Designing a nanobody against an Oxalobacteraceae transcriptional regulator

The target is a transcriptional regulator from Oxalobacteraceae, possibly just one domain of it. All structures here are computed, and every verdict on binding is a prediction from the modelled interface, not a measurement.

Target sequence: MYSYKFDFKLPRMETSIEKACRLLGGQTELADKVGVTPQAVQQWVARKSAPAERCLAIEDATGGAVSRFDLRPDIYGQPA

Starting nanobody: EVQLVESGGGLVQAGGSLRLSCVASGIDVSDNDLAWYRQPPGNERDWVATIHGDVTIYADSVKGRFTVSRDNAKNTLYLQMNSLEPEDTATYYCWDLNNDIWGQGTLVTVSS

Modelled complex:
Amino acid sequence: MYSYKFDFKLPRMETSIEKACRLLGGQTELADKVGVTPQAVQQWVARKSAPAERCLAIEDATGGAVSRFDLRPDIYGQPA
Amino acid sequence: EVQLVESGGGLVQAGGSLRLSCVASGIDVSDNDLAWYRQPPGNERDWVATIHGDVTIYADSVKGRFTVSRDNAKNTLYLQMNSLEPEDTATYYCWDLNNDIWGQGTLVTVSS
Repeated sequence: MYSYKFDFKLPRMETSIEKACRLLGGQTELADKVGVTPQAVQQWVARKSAPAERCLAIEDATGGAVSRFDLRPDIYGQPA
Repeated sequence: EVQLVESGGGLVQAGGSLRLSCVASGIDVSDNDLAWYRQPPGNERDWVATIHGDVTIYADSVKGRFTVSRDNAKNTLYLQMNSLEPEDTATYYCWDLNNDIWGQGTLVTVSS
């Protein structure tokens, strides 16, 4: 029998944009730090993708915890 | 089995300092993303600060006044609060972002 309380709280798959919001205390807080509306951040979360021109600002806002490589690997590739 | 217990709250005069503690069990504070939130009386919980690895991130309202640190030997997260203002009055909670576990909170009251 493997029904543990820990198993009940299995980690969810979290996108890089969701992680940035979570680390900064929410979508509004990320929006404020990046200089966009909360609606723009909500759209990024829904699309699971940040605009390329915002990746460095998001990286800076999170102190590097979420990098441009995490946000847009299709543009920046994988870090070496 | 994961538990977080906050302590160190109390009554303090404006301009004063206070250090809050969050003692963890069932996790290692060094391996988890942890945050401080606060709930002012009659209001929703507000994000205060997050620690992710060696990175600390602060809400603008507390930046420069509050400092988050860890003591891995004691498995404890700290919030050092300096230059306290009446607007800092709240119940302070620590939160384990990885396990979605909250502590019970510790009340800080800042009087003018």

Numbering is sequential along each chain, not by an antibody scheme. The starting nanobody sits on a largely helical patch around target Leu23 and Leu24. Its Thr50 hydrogen-bonds to the Leu23 backbone, while His52, Val55 and Ile57, also in CDR2, pack nearby. Its framework Trp47 lies against target Leu24, Gly25, Glu29 and Lys33. Salt bridges join binder Asp33 to target Arg22 and binder Asp60 to target Lys33.

Each round makes swaps in the incumbent, the best design so far, and is judged against it. Swapped residues are always the binder's.

Round 1. Problem: His52 packs against target Leu23 and Ala65, while Ile101 in CDR3 has no steady contact. What do H52Y and I101P do together? Solution: Predicted affinity falls, and no reliable pose emerges. Tyrosine may crowd the site, or proline may distort CDR3.

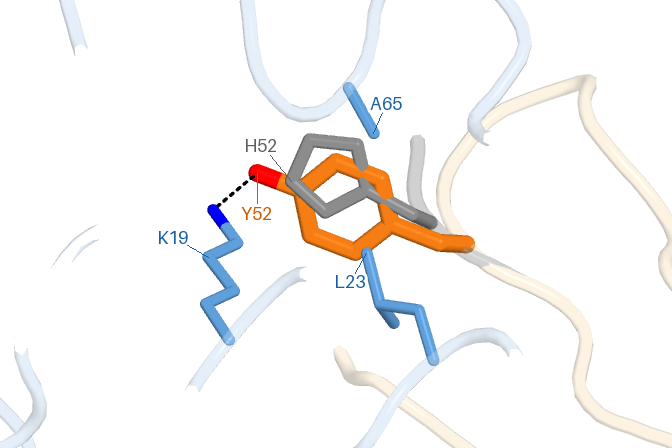
H52Y near target Lys19, Leu23 and Ala65, with the old side chain gray, the new one orange and target residues blue. Each close-up shows one of several predicted models, with close polar atoms joined by dashes; the text follows the consensus of the predictions, so the two can differ.

Round 2. Problem: Val55 rests on target Gly63. How does V55I fare? Solution: It outperforms in silico and becomes the incumbent. Ile55 keeps Gly63 and also reaches Ala65, so one extra carbon probably covers more of this loop of small residues.

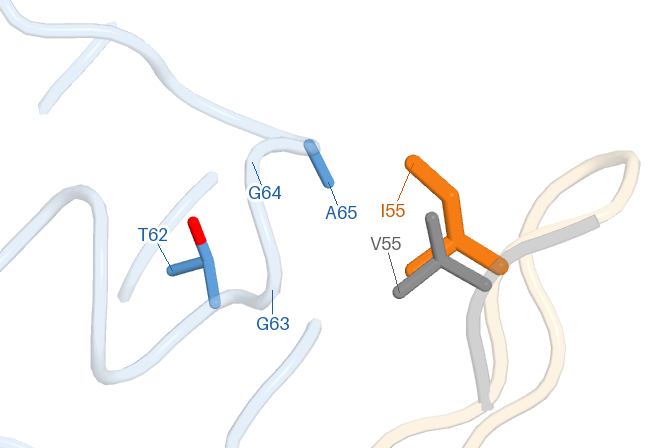
V55I beside target Thr62, Gly63, Gly64 and Ala65.

Round 3. Problem: Leu97 in CDR3 lies against target Arg22. What follows from L97R? Solution: The swap is predicted to weaken binding, and the pose becomes uncertain. Placing a positive charge beside another arginine is the likely cost.

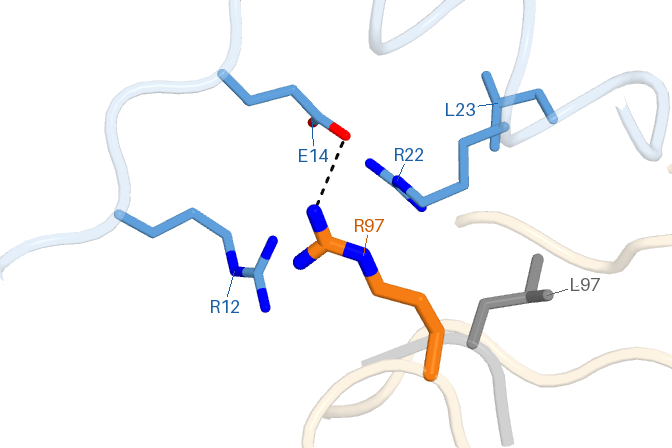
L97R with target Arg12, Glu14, Arg22 and Leu23.

Round 4. Problem: Asn32 in CDR1 has no steady contact, and Ile57 touches target Leu24 and Thr62. What about N32E with I57L? Solution: Predicted affinity rises, and both swaps are kept. Glu32 makes no steady contact either, while Leu57 adds target Leu23. Fuller hydrophobic packing is a plausible reason, though neither swap is tested alone.

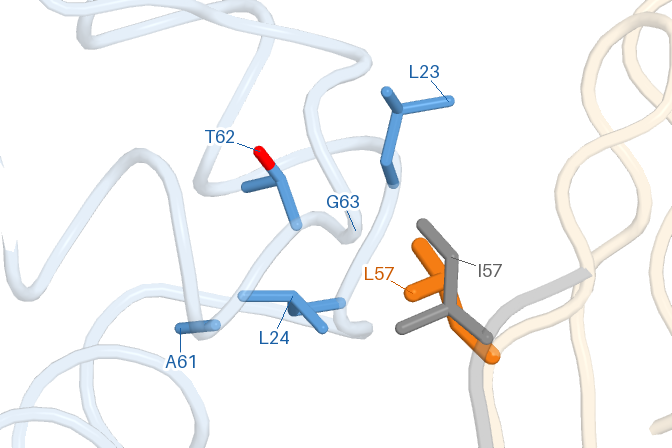
I57L among target Leu23, Leu24, Ala61, Thr62 and Gly63.

Round 5. Problem: Asp33 now only grazes target Arg22 and Leu23. Thr50 bonds to Leu23, Ile55 covers Gly63 and Ala65, and Tyr58 in CDR2 makes a backbone hydrogen bond to Lys33. How do D33S, T50S, I55S and Y58R fare? Solution: The variant underperforms badly in silico, with no dependable pose. The serines may strip away packing, and Arg58 may repel target Lys33.

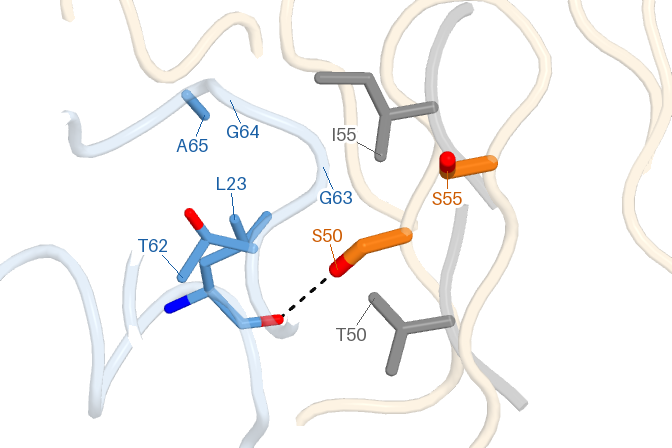
T50S and I55S near target Leu23 and Thr62 through Ala65.

Round 6. Problem: Asp33, Thr50 and Leu57 surround target Leu23, and Leu97 meets Arg22. What happens with D33G, T50S, L57N and L97V? Solution: Predicted affinity falls steeply, and the model cannot place the binder with confidence. Each replacement is smaller or more polar, which probably leaves the patch poorly covered.

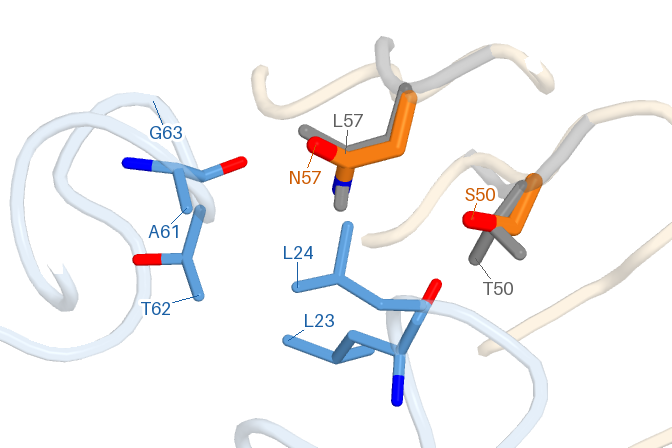
L57N and T50S overlaid on the incumbent's pose, near target Leu23, Leu24 and Thr62.

Round 7. Problem: Asp33 and Leu97 sit by target Arg22, Thr50 bonds to Leu23, and Tyr58 to Lys33. What comes of D33E, T50P, Y58L and L97M? Solution: The set is predicted to weaken binding greatly, and no clear pose is found. Proline lacks threonine's hydroxyl and could disrupt the strand, but any of the four may contribute.

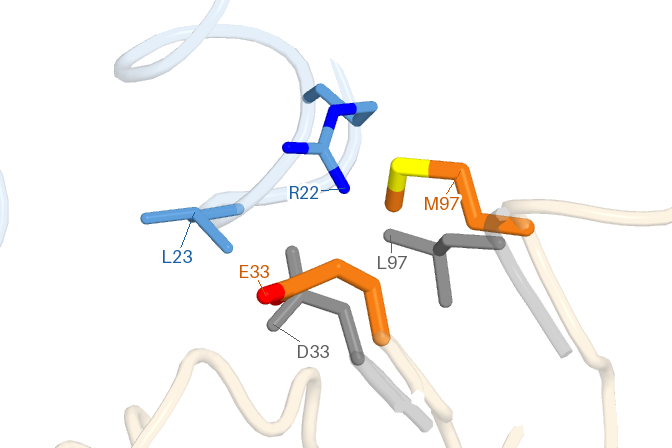
D33E and L97M overlaid on the incumbent's pose, beside target Arg22 and Leu23.

Round 8. Problem: Ile55 packs against target Gly63 and Ala65. How does I55Y compare? Solution: It underperforms by a wide margin in silico and has no trustworthy pose. Since isoleucine improves on valine, this spot seems to accept a little extra bulk but not a tyrosine ring.

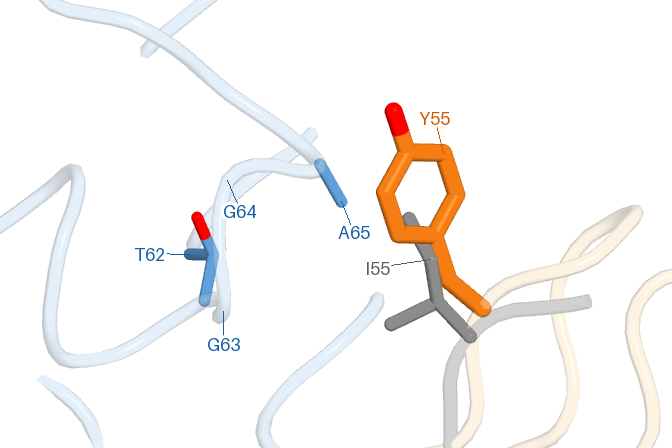
I55Y beside target Thr62, Gly63, Gly64 and Ala65.

Round 9. Problem: Asp33, His52 and Leu57 border target Leu23, while Leu97 touches Arg22. What do D33Y, H52D, L57Y and L97Y bring? Solution: Predicted affinity falls sharply, with the placement unresolved. Three new rings may crowd the interface, and Asp52 would put charge against a nonpolar surface.

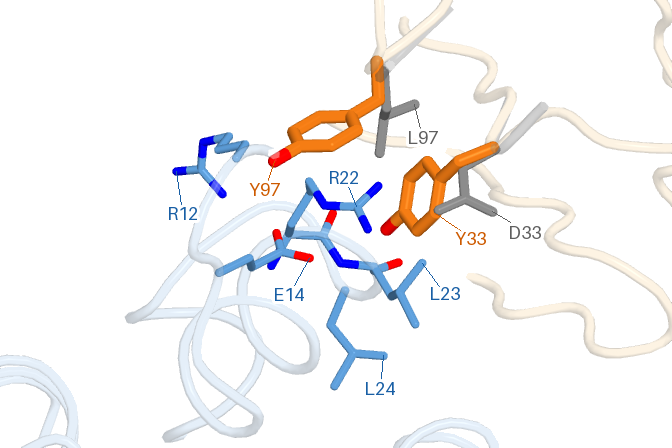
L97Y and D33Y overlaid on the incumbent's pose, near target Arg12, Glu14, Arg22 and Leu23.

Round 10. Problem: Thr50 and Leu57 contact target Leu23, Tyr58 bonds to Lys33, and Leu97 meets Arg22. How do T50D, L57F, Y58N and L97M fare? Solution: They are predicted to weaken binding severely, leaving no convincing pose. Burying an aspartate against Leu23 is one possible cause among several.

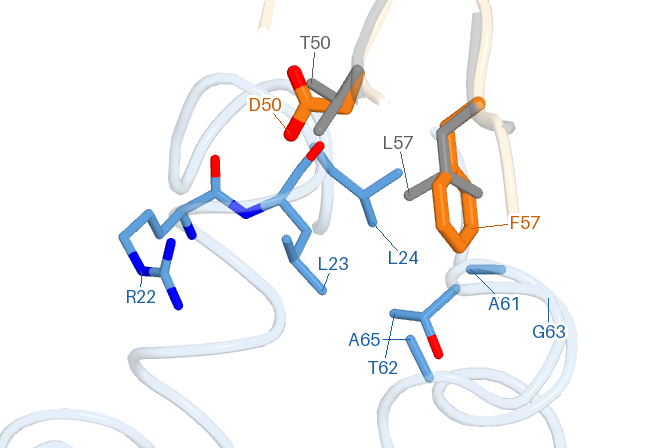
L57F and T50D overlaid on the incumbent's pose, near target Leu23, Leu24 and Thr62.

Round 11. Problem: Leu57 packs against target Leu23, Leu24 and Thr62, and Leu97 against Arg22. What results from L57D with L97F? Solution: The pair underperforms heavily in silico, without a reliable pose. A carboxylate facing two leucines is the likelier culprit, though the swaps are not separated.

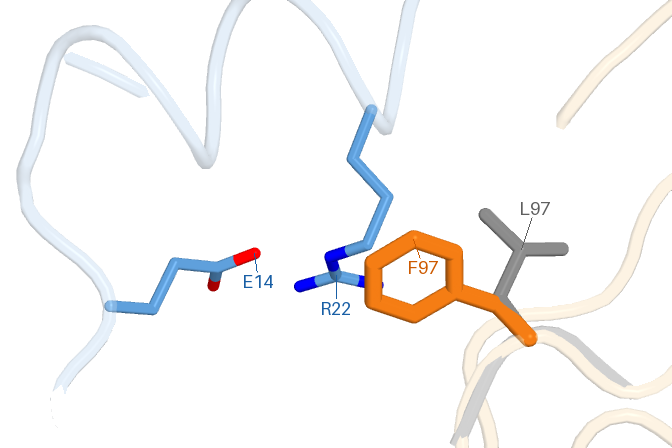
L97F overlaid on the incumbent's pose, near target Glu14 and Arg22.

Round 12. Problem: Thr50 and Leu57 touch target Leu23, Tyr58 bonds to Lys33, and Asn98 in CDR3 brushes Arg22. What about T50S, L57M, Y58R and N98M? Solution: Predicted affinity falls a long way, and the pose is in doubt. T50S and Y58R recur from round 5, suggesting, without proving, that at least one is costly.

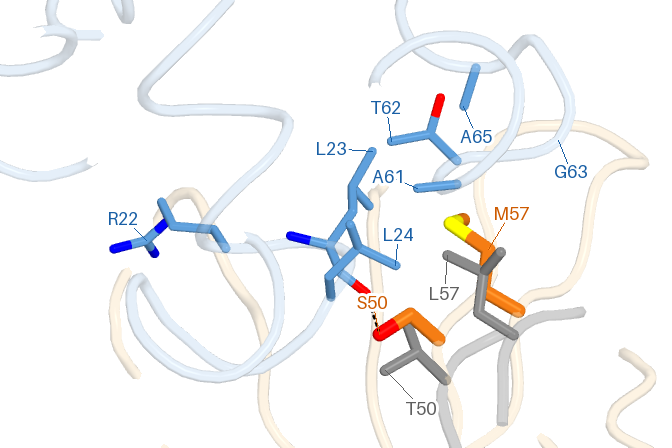
L57M and T50S near target Arg22, Leu23, Leu24 and Thr62.

Round 13. Problem: Asp28 in CDR1 and Asp54 in CDR2 lack steady contacts. Leu97 packs against target Arg22, which Asn98 brushes. How do D28L, D54E, L97F and N98D fare? Solution: They are predicted to strengthen binding, and all four carry forward. Phe97 packs against target Arg12, Glu14 and Arg22 and makes a backbone hydrogen bond to Arg12. Asp98 grazes Arg12, Leu28 and Glu54 make no steady contact, and binder Trp47 loses target Lys33. A flat ring suits arginine side chains and may explain the gain, which would point to L57D as the problem in round 11, but L97F is never isolated.

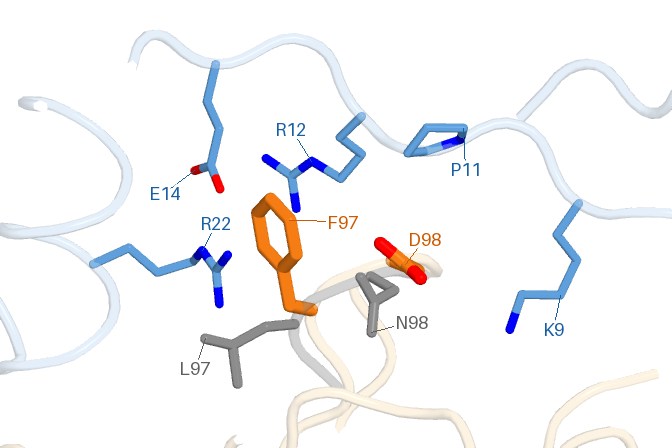
L97F and N98D, with the binders overlaid, near target Lys9, Arg12, Glu14 and Arg22.

Round 14. Problem: Asp33 again forms a salt bridge with target Arg22, and Phe97 spans Arg12, Glu14 and Arg22. What do D33P and F97L do? Solution: Predicted affinity falls steeply. Pro33 has no steady contact, and Leu97 holds only Arg22, by packing and a backbone hydrogen bond. Binder Trp47 regains target Lys33, but His52 loses Leu23. Giving up both the salt bridge and the ring's reach probably explains the drop.

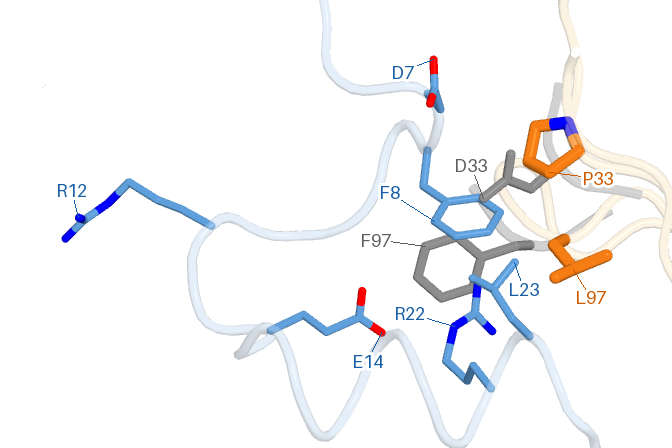
F97L and D33P near target Arg12, Glu14, Arg22 and Leu23.

Round 15. Problem: Phe97 touches target Arg12, Glu14 and Arg22, while Asp98 grazes Arg12. How do F97I and D98S compare? Solution: In silico, the variant underperforms markedly. Ile97 reaches only Arg22, and Ser98 has no steady partner. Binder Trp47 regains target Lys33, while Trp95 loses Arg22. The smaller CDR3 footprint is the likely reason.

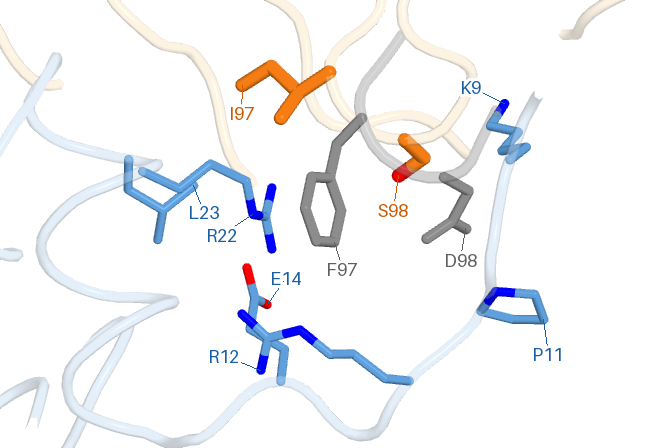
F97I and D98S near target Lys9, Arg12, Glu14 and Arg22.

Round 16. Problem: Asn99 in CDR3 has no steady target contact. What follows from N99L? Solution: It is predicted to weaken binding greatly. Leu99 finds no steady partner either, so its own contacts do not explain this. Elsewhere, binder Trp47 gains target Glu29, and binder Asp60 comes close to that like charge, hinting at a shifted pose.

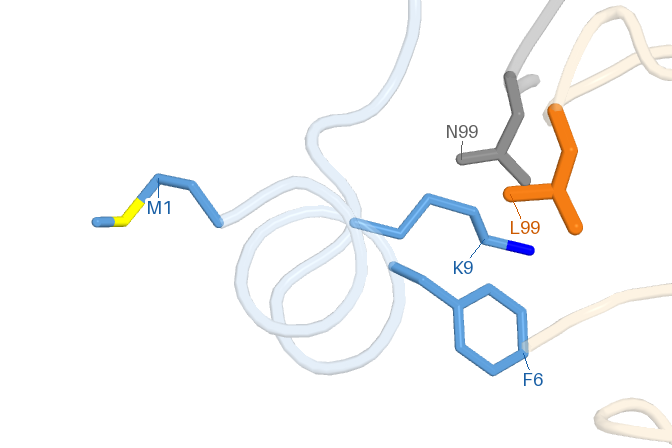
N99L with target Met1, Phe6 and Lys9.

Round 17. Problem: Asn99 still lacks a steady partner. How does N99Y fare? Solution: Predicted affinity is about level, so the incumbent stays. Tyr99 packs against target Lys9, and binder Asp98 gains packing and a salt bridge there. These added contacts bring no clear benefit.

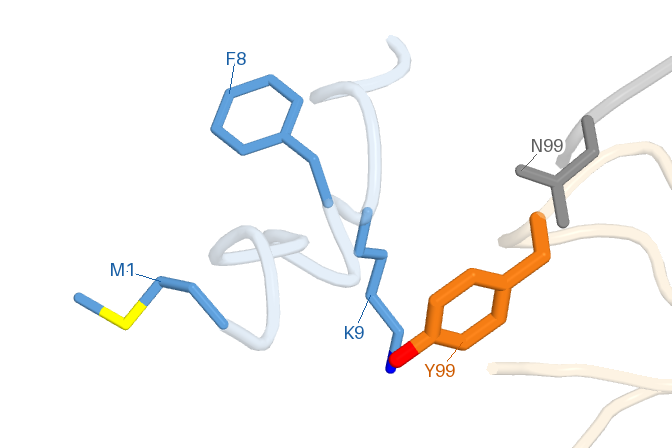
N99Y with target Met1, Phe8 and Lys9.

The best design comes from round 13 and carries D28L, N32E, D54E, V55I, I57L, L97F and N98D. It far outperforms the start in silico, although its modelled interface is only moderately confident.

Final nanobody: EVQLVESGGGLVQAGGSLRLSCVASGILVSDEDLAWYRQPPGNERDWVATIHGEITLYADSVKGRFTVSRDNAKNTLYLQMNSLEPEDTATYYCWDFDNDIWGQGTLVTVSS

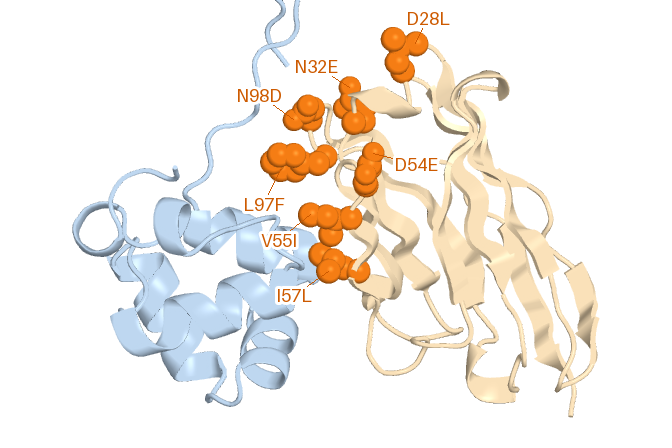
The final complex, with the target pale blue, the binder pale orange and side chains that differ from the start as orange spheres.

Against this target, the predictions favor close, mostly nonpolar packing around its Leu23, Leu24 and Gly63 to Ala65 loop. Binder Trp47, Thr50, His52, Ile55 and Leu57 supply it, with Thr50 adding a hydrogen bond and positions 55 and 57 suiting branched aliphatic side chains. Target Arg12 and Arg22 appear to want an aromatic ring at binder position 97, supported at Arg22 by Trp95 and acidic Asp33. Binder Tyr58 and Asp60 hold target Lys33.

The single swaps argue against arginine at 97, tyrosine at 55 and leucine at 99. Less certainly, because the swaps come in groups, the predictions disfavor proline at 33, replacing Thr50 or Tyr58, and polar or charged side chains at 57.